Scientist: The target is a transcriptional repressor from Sphingobacterium: MKKNEADPKQKSIGEASQEALTSQVYEKLINHNFIVNKQRKIVIEGLISQEERTTAEQLWLKIYKTKKISITTVYNTLNILCRNGIAYKFYDEINQAFYMIDQTFFL

The starting minibinder is: SEELKRQLRGKQNELRRKMERLSPANRDMIRRRQQVIRRGVEEAGFDEEDALVVQIPLYQLYIDLADQLLAEEAAAAQ

Folding the sequences together gives this model.
């Protein structure tokens, strides 16, 4: 199962844009009755700061260096983001799952 | 720290036993996934305790995948 080419994050996201994107993500989730607690914000901010696709595990390890959240929190948050059209999930040739912010969400 | 080392060794041993039962292709797939994550753990520069803490759930992920693959292989052989 492959697919790619749908990588709208080819260009880097500036800090001002990241703050705006982060605010839009929080608004979307709140409007869909999701609680946006501190731990979910950490994951969301971490994902938005990625310039390239990431696995949940790689994102978790990067976050864990400074914030000791559980890997389950990362999985649950990424799932919520995908279900709300904010991020998307795709697989590589060894069936490893990757995640990326869907840039079309912010248009 | 000694408790974390014991837990990690237990997970490693469990995974090793299951991988010995897998087909060579599935064993290689798990090994390739392990290499990717091992690099991530090394690059993060965790202290000894954090390195142990993060590796335990990562090994559990590999164990769960191995169990899934063993079940699939058993079904295909039936």
């Amino acid at each position: 199962m492959k697919k790619n080419e749908a990588d709208p994050k080819q260009k880097s996201i500036g800090e001002a844009s990241q703050e705006a994107l982060t605010s839009q993500v929080y608004e979307k989730l709140i409007n869909h009755n999701f609680i946006v607690n501190k731990q979910r914000k950490i994951v969301i901010e971490g994902l938005i700061s990625q310039e390239e696709r990431t696995t949940a595990e790689q994102l978790w390890l990067k976050i864990y260096k400074t914030k000791k959240i559980s890997i389950t929190t990362v999985y649950n948050t990424l799932n919520i983001l995908c279900r709300n059209g904010i991020a998307y999930k795709f697989y590589d040739e060894i069936n490893q799952a990757f995640y990326m912010i869907d840039q079309t969400f912010f248009l | 720290s000694e408790e974390l080392k014991r837990q990690l060794r237990g997970k490693q041993n469990e995974l090793r036993r299951k991988m010995e039962r897998l087909s060579p292709a599935n064993r290689d797939m798990i090994r390739r996934r392990q290499q990717v994550i091992r690099r991530g753990v090394e690059e993060a520069g965790f202290d000894e305790e954090d390195a142990l803490v993060v590796q335990i759930p990562l090994y559990q992920l590999y164990i769960d995948l191995a169990d899934q693959l063993l079940a699939e292989e058993a079904a295909a052989a039936q």

Where do they meet?

Colleague: The binder's second and third helices and their connecting loop cover a helical surface of the target, around Glu57, Trp60, Leu61, Tyr64 and Lys65. The second helix also reaches the target's strand-and-loop segment from Asp92 to Phe98. All structures and binding effects here are predicted, not measured.

Scientist: With that design as the parent, take Arg33Glu and Phe46Leu. Binder Arg33 hydrogen-bonds to the target's Ile94 and Asn95 backbone and touches Gln96; binder Phe46 rests against target Leu61, Tyr64 and Lys65. Can the pair be regarded as beneficial?

Colleague: No, it is predicted to be highly detrimental. No reliable bound arrangement emerges, so I can't apportion the blame.

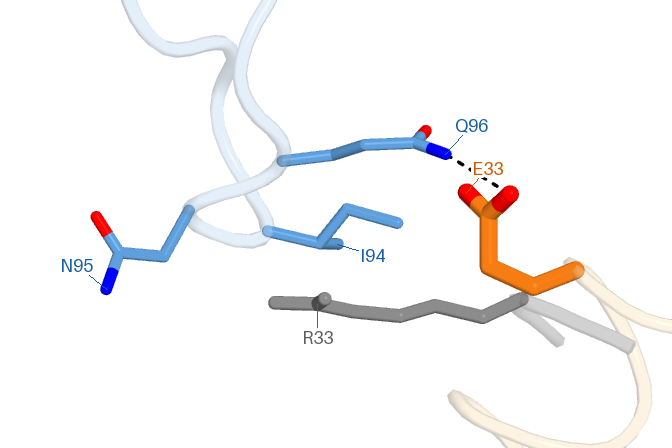
Arg33Glu by target Ile94, Asn95 and Gln96, with the old side chain gray, the new one orange and target residues blue. In every panel, a dashed line is a polar contact in that particular model; only those that persist from model to model count as bonds in the text.

Scientist: Binder Met29 lies against target Ile94. Is Met29Glu beneficial, detrimental or neutral?

Colleague: Strongly detrimental, by prediction. Glutamate only grazes Ile94, and binder Arg33 loses its bond to that residue's backbone. A charged group is probably a poor cover for this hydrophobic side chain.

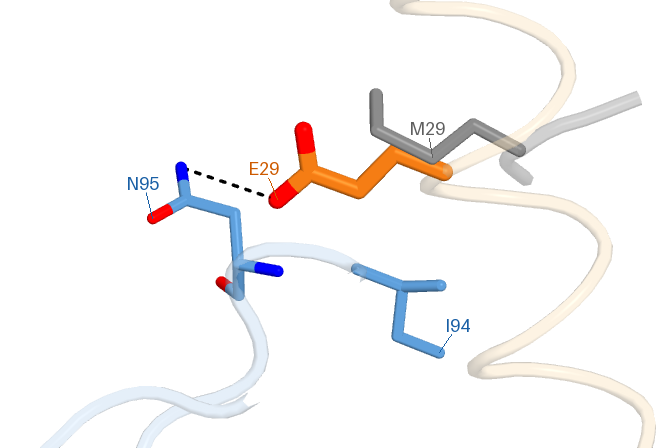
Met29Glu beside target Ile94 and Asn95.

Scientist: Tell me if Arg33Gln, replacing that backbone-bonding arginine alone, compromises binding.

Colleague: Yes, predicted binding is compromised. Glutamine still touches target Gln96 but makes neither backbone bond, likely because it lacks arginine's reach and array of hydrogen-bond donors.

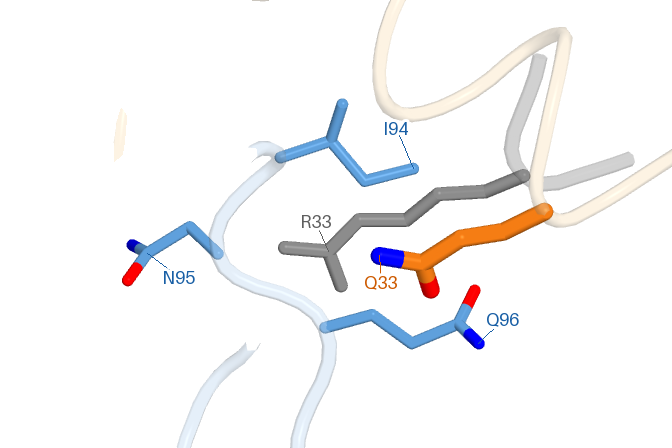
Arg33Gln beside target Ile94, Asn95 and Gln96.

Scientist: Binder Gly40 scarcely meets target Leu61, and binder Ala44 bonds through its backbone to target Lys65. Do Gly40Asp and Ala44Leu improve recognition?

Colleague: Yes, modelled recognition improves, and this becomes the parent. Asp40 touches and hydrogen-bonds to target Gln58. Leu44 keeps the backbone bond and nestles against target Leu61, Lys62 and Lys65. Elsewhere, binder Val53 meets target Tyr64, while binder Arg33 loses its Ile94 bond. Both larger side chains seem to fill unused space, though neither can be credited alone.

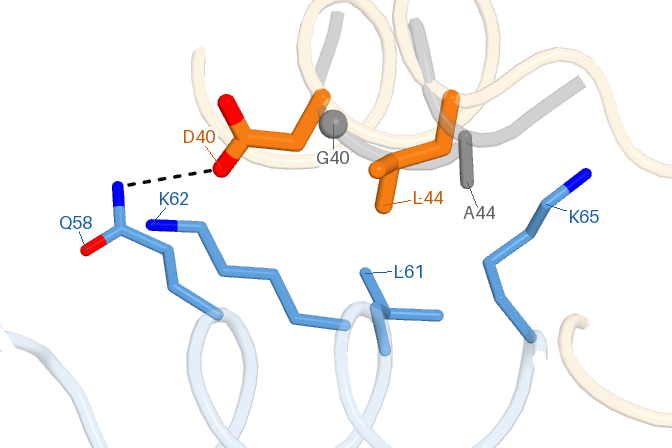
Gly40Asp and Ala44Leu with target Gln58, Leu61, Lys62 and Lys65.

Scientist: Binder Val36 just brushes target Gln58 and Gln96, and Val53 has that Tyr64 contact. Does a design with Val36Arg and Val53Thr bind more poorly than the parent, or not?

Colleague: It is predicted to bind more strongly, and both substitutions carry forward. Arg36 forms a salt bridge with target Asp92, lies along Ile94 and Gln96, and hydrogen-bonds to Gln96. Thr53 largely lets go of Tyr64, while binder Ile37 gains target Leu61. A long, polar-tipped residue plausibly suits position 36, but the pair doesn't isolate its effect.

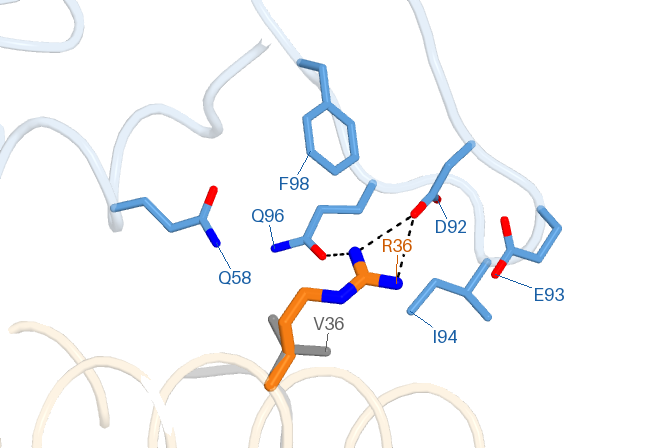
Val36Arg among target Asp92, Glu93, Ile94 and Gln96.

Scientist: In this parent, Arg33 bonds to the backbone of both target Ile94 and Asn95, and Phe46 still covers target Leu61, Tyr64 and Lys65. What do Arg33Lys and Phe46Asp do to affinity?

Colleague: They lower predicted affinity sharply. Lys33 keeps the Asn95 bond and Gln96 contact only. Asp46 finds no stable partner, and binder Asp40 loses packing against target Gln58, as does binder Leu44 against target Leu61 and Lys62. Replacing an aromatic ring with a charge may loosen that whole end, though the lysine could contribute.

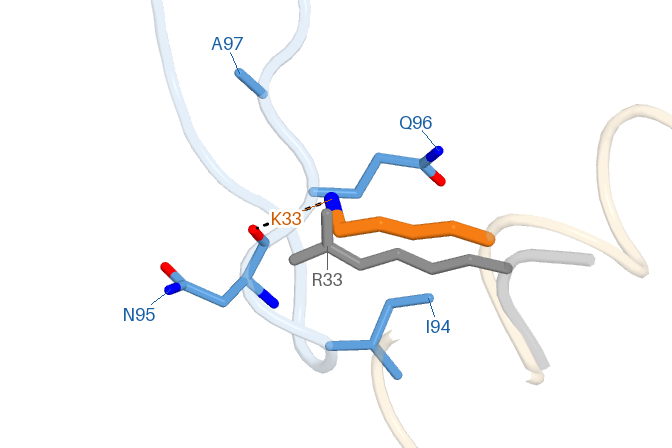
Arg33Lys near target Ile94, Asn95 and Gln96.

Scientist: Binder Val54, in the third helix, sits among target Trp60, Leu61 and Tyr64. Can Val54Arg be considered beneficial?

Colleague: No, the computed effect is severely detrimental, with no dependable placement of the binder. That hydrophobic patch probably cannot accommodate a long, charged side chain.

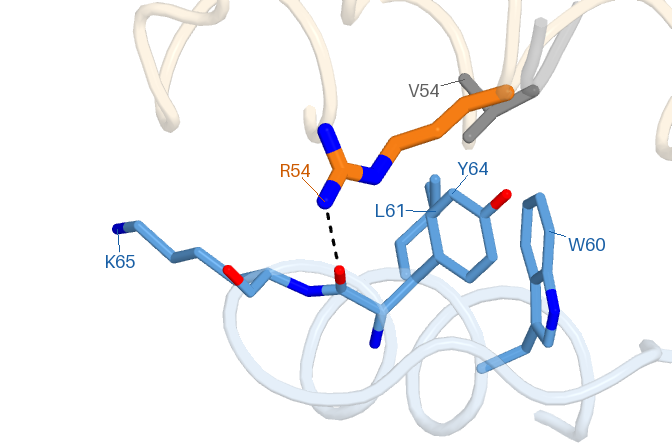
Val54Arg with target Trp60, Leu61, Tyr64 and Lys65.

Scientist: Arg33Tyr and Phe46Met replace the binder's backbone-bonding arginine and its ring against target Tyr64. Which label fits: beneficial, detrimental or neutral?

Colleague: Detrimental, by a wide predicted margin. The complex is too uncertain for contacts to explain why.

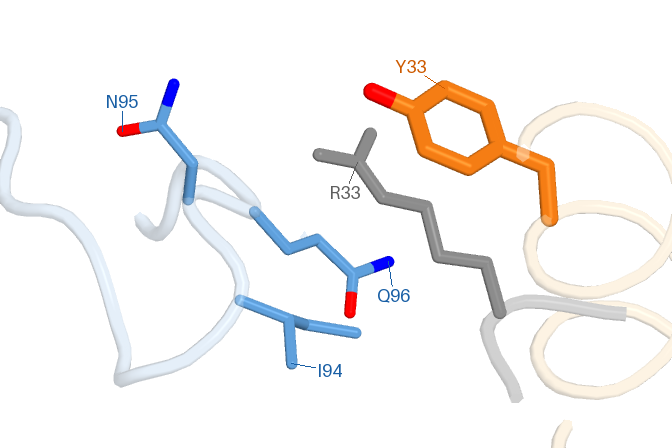
Arg33Tyr beside target Ile94, Asn95 and Gln96.

Scientist: Binder Leu44 contacts target Leu61, Lys62 and Lys65, and binder Pro57 touches target Trp60. Tell me if Leu44Phe with Pro57Leu compromises binding.

Colleague: Yes, expected binding is badly compromised, and no convincing complex forms. Both substitutions add bulk, so crowding at either position is possible.

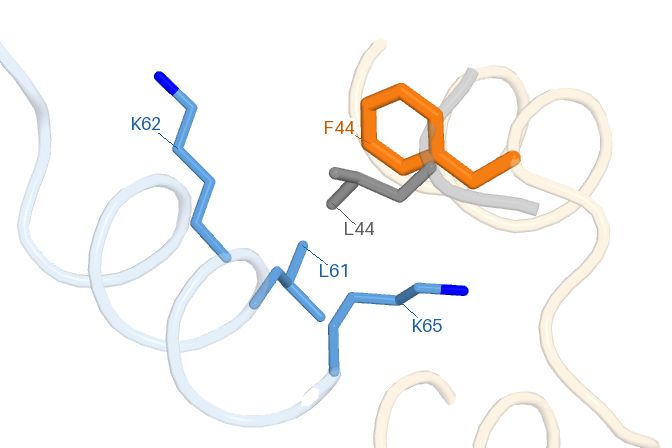
Leu44Phe laid onto the parent's pose, with target Leu61, Lys62 and Lys65.

Scientist: Does Pro57Val alone, at that Trp60 contact, improve recognition?

Colleague: Yes, predicted recognition improves, making this the parent. Val57 keeps target Trp60 and adds Ile71, although the binder's own Leu61 leaves target Glu57. Compact valine probably fits this hydrophobic spot, and removing proline restores a backbone hydrogen-bond donor in the helix.

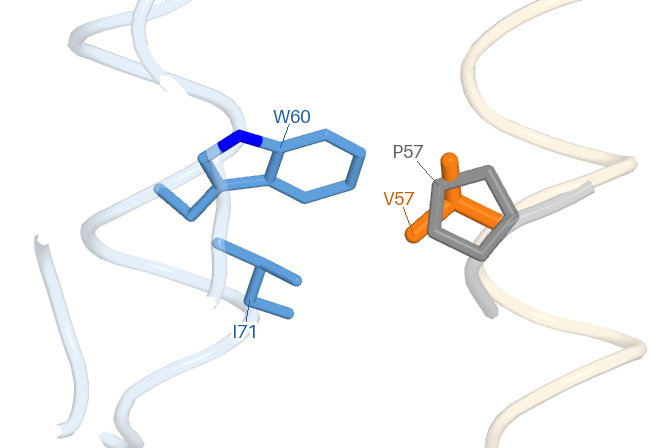
Pro57Val with target Trp60 and Ile71.

Scientist: Binder Arg36 now pairs with target Asp92 and Glu93, besides touching Ile94 and Gln96; Val57 meets Trp60 and Ile71. With Arg36Met and Val57Met, is binding poorer than the parent's, or not?

Colleague: It is predicted to be far poorer. Met36 hardly reaches target Gln58 and Gln96, and Met57 trades target Ile71 for Tyr64. Binder Arg33 gives up its Asn95 bond and pairs with target Glu57, which also gains binder Leu61 and Tyr62 but loses binder Leu58. The interface appears to shift unfavorably, and either substitution could be responsible.

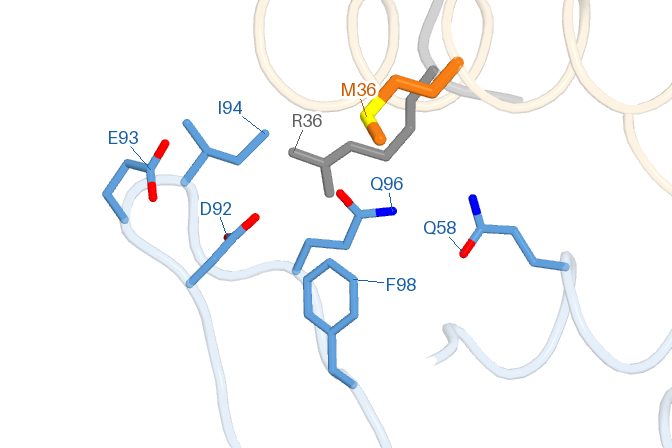
Arg36Met among target Gln58, Asp92, Glu93 and Gln96.

Scientist: Arg36Tyr replaces the same salt-bridging arginine, and Leu61Tyr replaces a binder leucine touching target Tyr75. What do they do to affinity together?

Colleague: They greatly lower computed affinity. Tyr61 still meets Tyr75, but Tyr36 only skims target Ile94 and Gln96. Binder Ile37 loses target Gln58 and Leu61, while binder Leu58 picks up the latter. Added bulk may disturb how the helices sit.

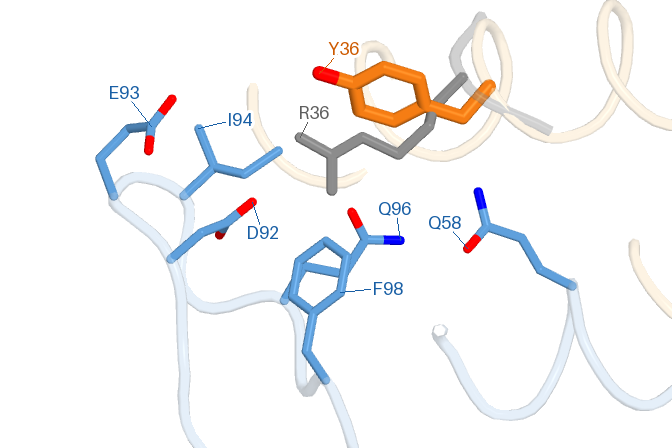
Arg36Tyr among target Asp92, Glu93, Ile94 and Gln96.

Scientist: Can Arg36Tyr by itself be regarded as beneficial?

Colleague: No, it is predicted to be inconsequential, so arginine stays. Here Tyr36 hydrogen-bonds to target Gln58 and lies against Gln58, Gln96 and Phe98, apparently compensating for the lost salt bridges. That implicates Leu61Tyr, alone or in combination, in the previous design's decline.

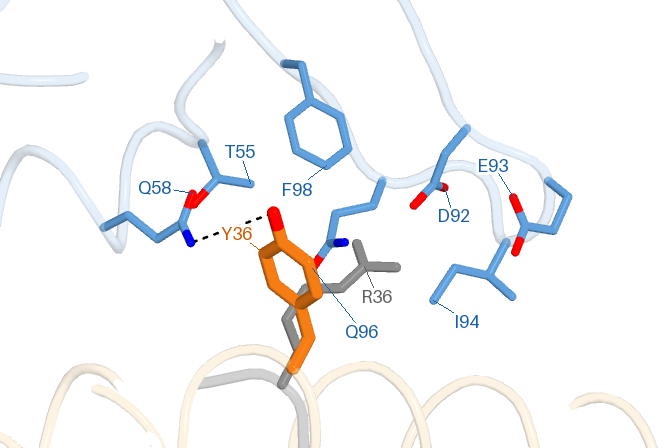
Arg36Tyr with target Gln58, Gln96 and Phe98.

Scientist: Binder Asp40 bonds to target Gln58, and binder Leu44 covers target Leu61, Lys62 and Lys65. Choose a label for Asp40Asn with Leu44Met: beneficial, detrimental or neutral.

Colleague: Neutral in the predictions, and the parent stands. Both new residues reproduce the old contacts, suggesting that position 40 needs hydrogen bonding more than charge, and that 44 accepts another flexible hydrophobic chain.

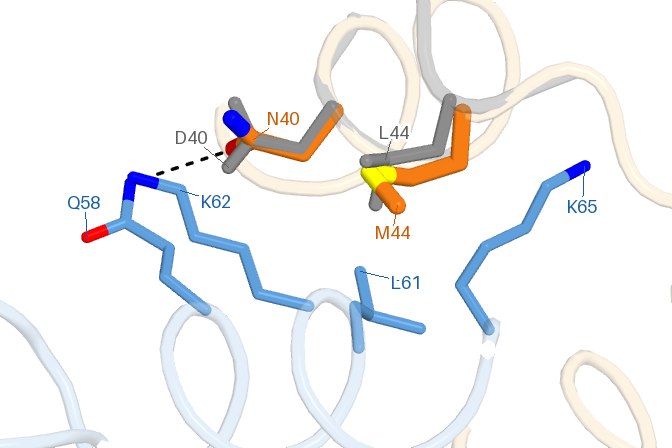
Asp40Asn and Leu44Met with target Gln58, Leu61, Lys62 and Lys65.

Scientist: Binder Arg32 leans on target Ile94. Tell me if Arg32Phe compromises binding.

Colleague: No, modelled binding is about the same, and the parent is kept. Phenylalanine also covers Ile94, though binder Arg36 loses its contact there. Position 32 probably contributes nonpolar surface, which either arginine's stem or a ring can supply.

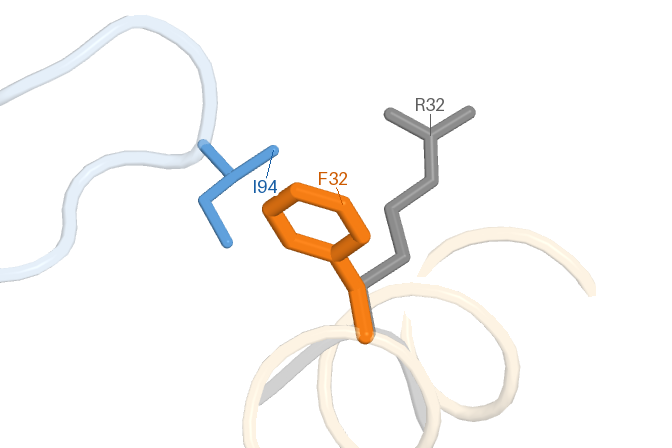
Arg32Phe beside target Ile94.

Scientist: Binder Val41 touches target Leu61. Does Val41Thr improve recognition?

Colleague: No, predicted recognition is essentially unaffected, so valine remains. Threonine, similar in shape but more polar, makes only faint contact with Leu61, suggesting this contact matters little.

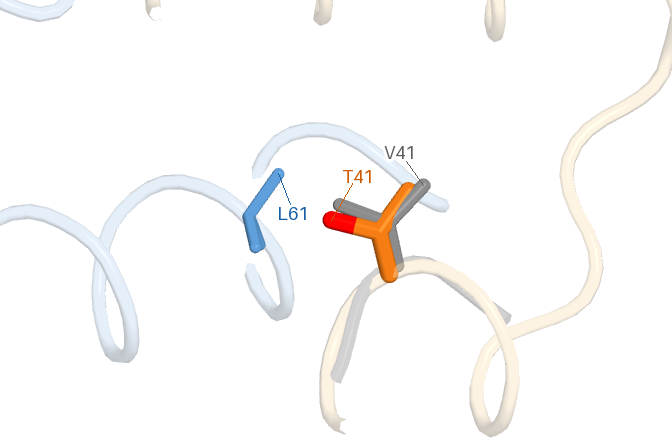
Val41Thr beside target Leu61.

Scientist: Which design is best overall?

Colleague: The one carrying Val36Arg, Gly40Asp, Ala44Leu, Val53Thr and Pro57Val. Its interface is confidently modelled, and it is predicted to bind far better than the starting design: SEELKRQLRGKQNELRRKMERLSPANRDMIRRRQQRIRRDVEELGFDEEDALTVQIVLYQLYIDLADQLLAEEAAAAQ

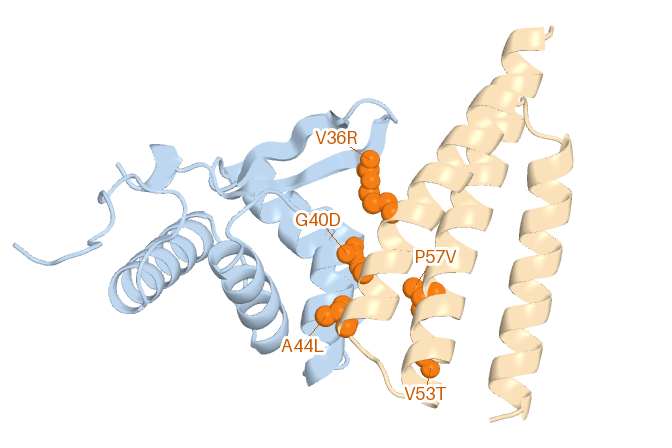
The final complex, with the target pale blue, the binder pale orange and side chains that differ from the start as orange spheres.

Scientist: So what does this target want from a binder?

Colleague: The predictions favor well-fitted hydrophobic residues over the target's Trp60, Leu61, Tyr64 and Ile71: valines at binder positions 54 and 57, leucine or methionine at 44, and probably phenylalanine at 46, though that never changes alone. Near target Ile94 and Asn95, they favor methionine at 29 for packing and arginine at 33 for backbone hydrogen bonding. Between those regions, arginine or tyrosine serves at 36, and aspartate or asparagine at 40 partners target Gln58. Positions 32 and 41 appear more tolerant.

They disfavor charge at the hydrophobic contacts made by 29 and 54, and replacing Arg33. Extra bulk at binder positions 44, 57 and 61 also looks risky, although that evidence comes only from paired substitutions.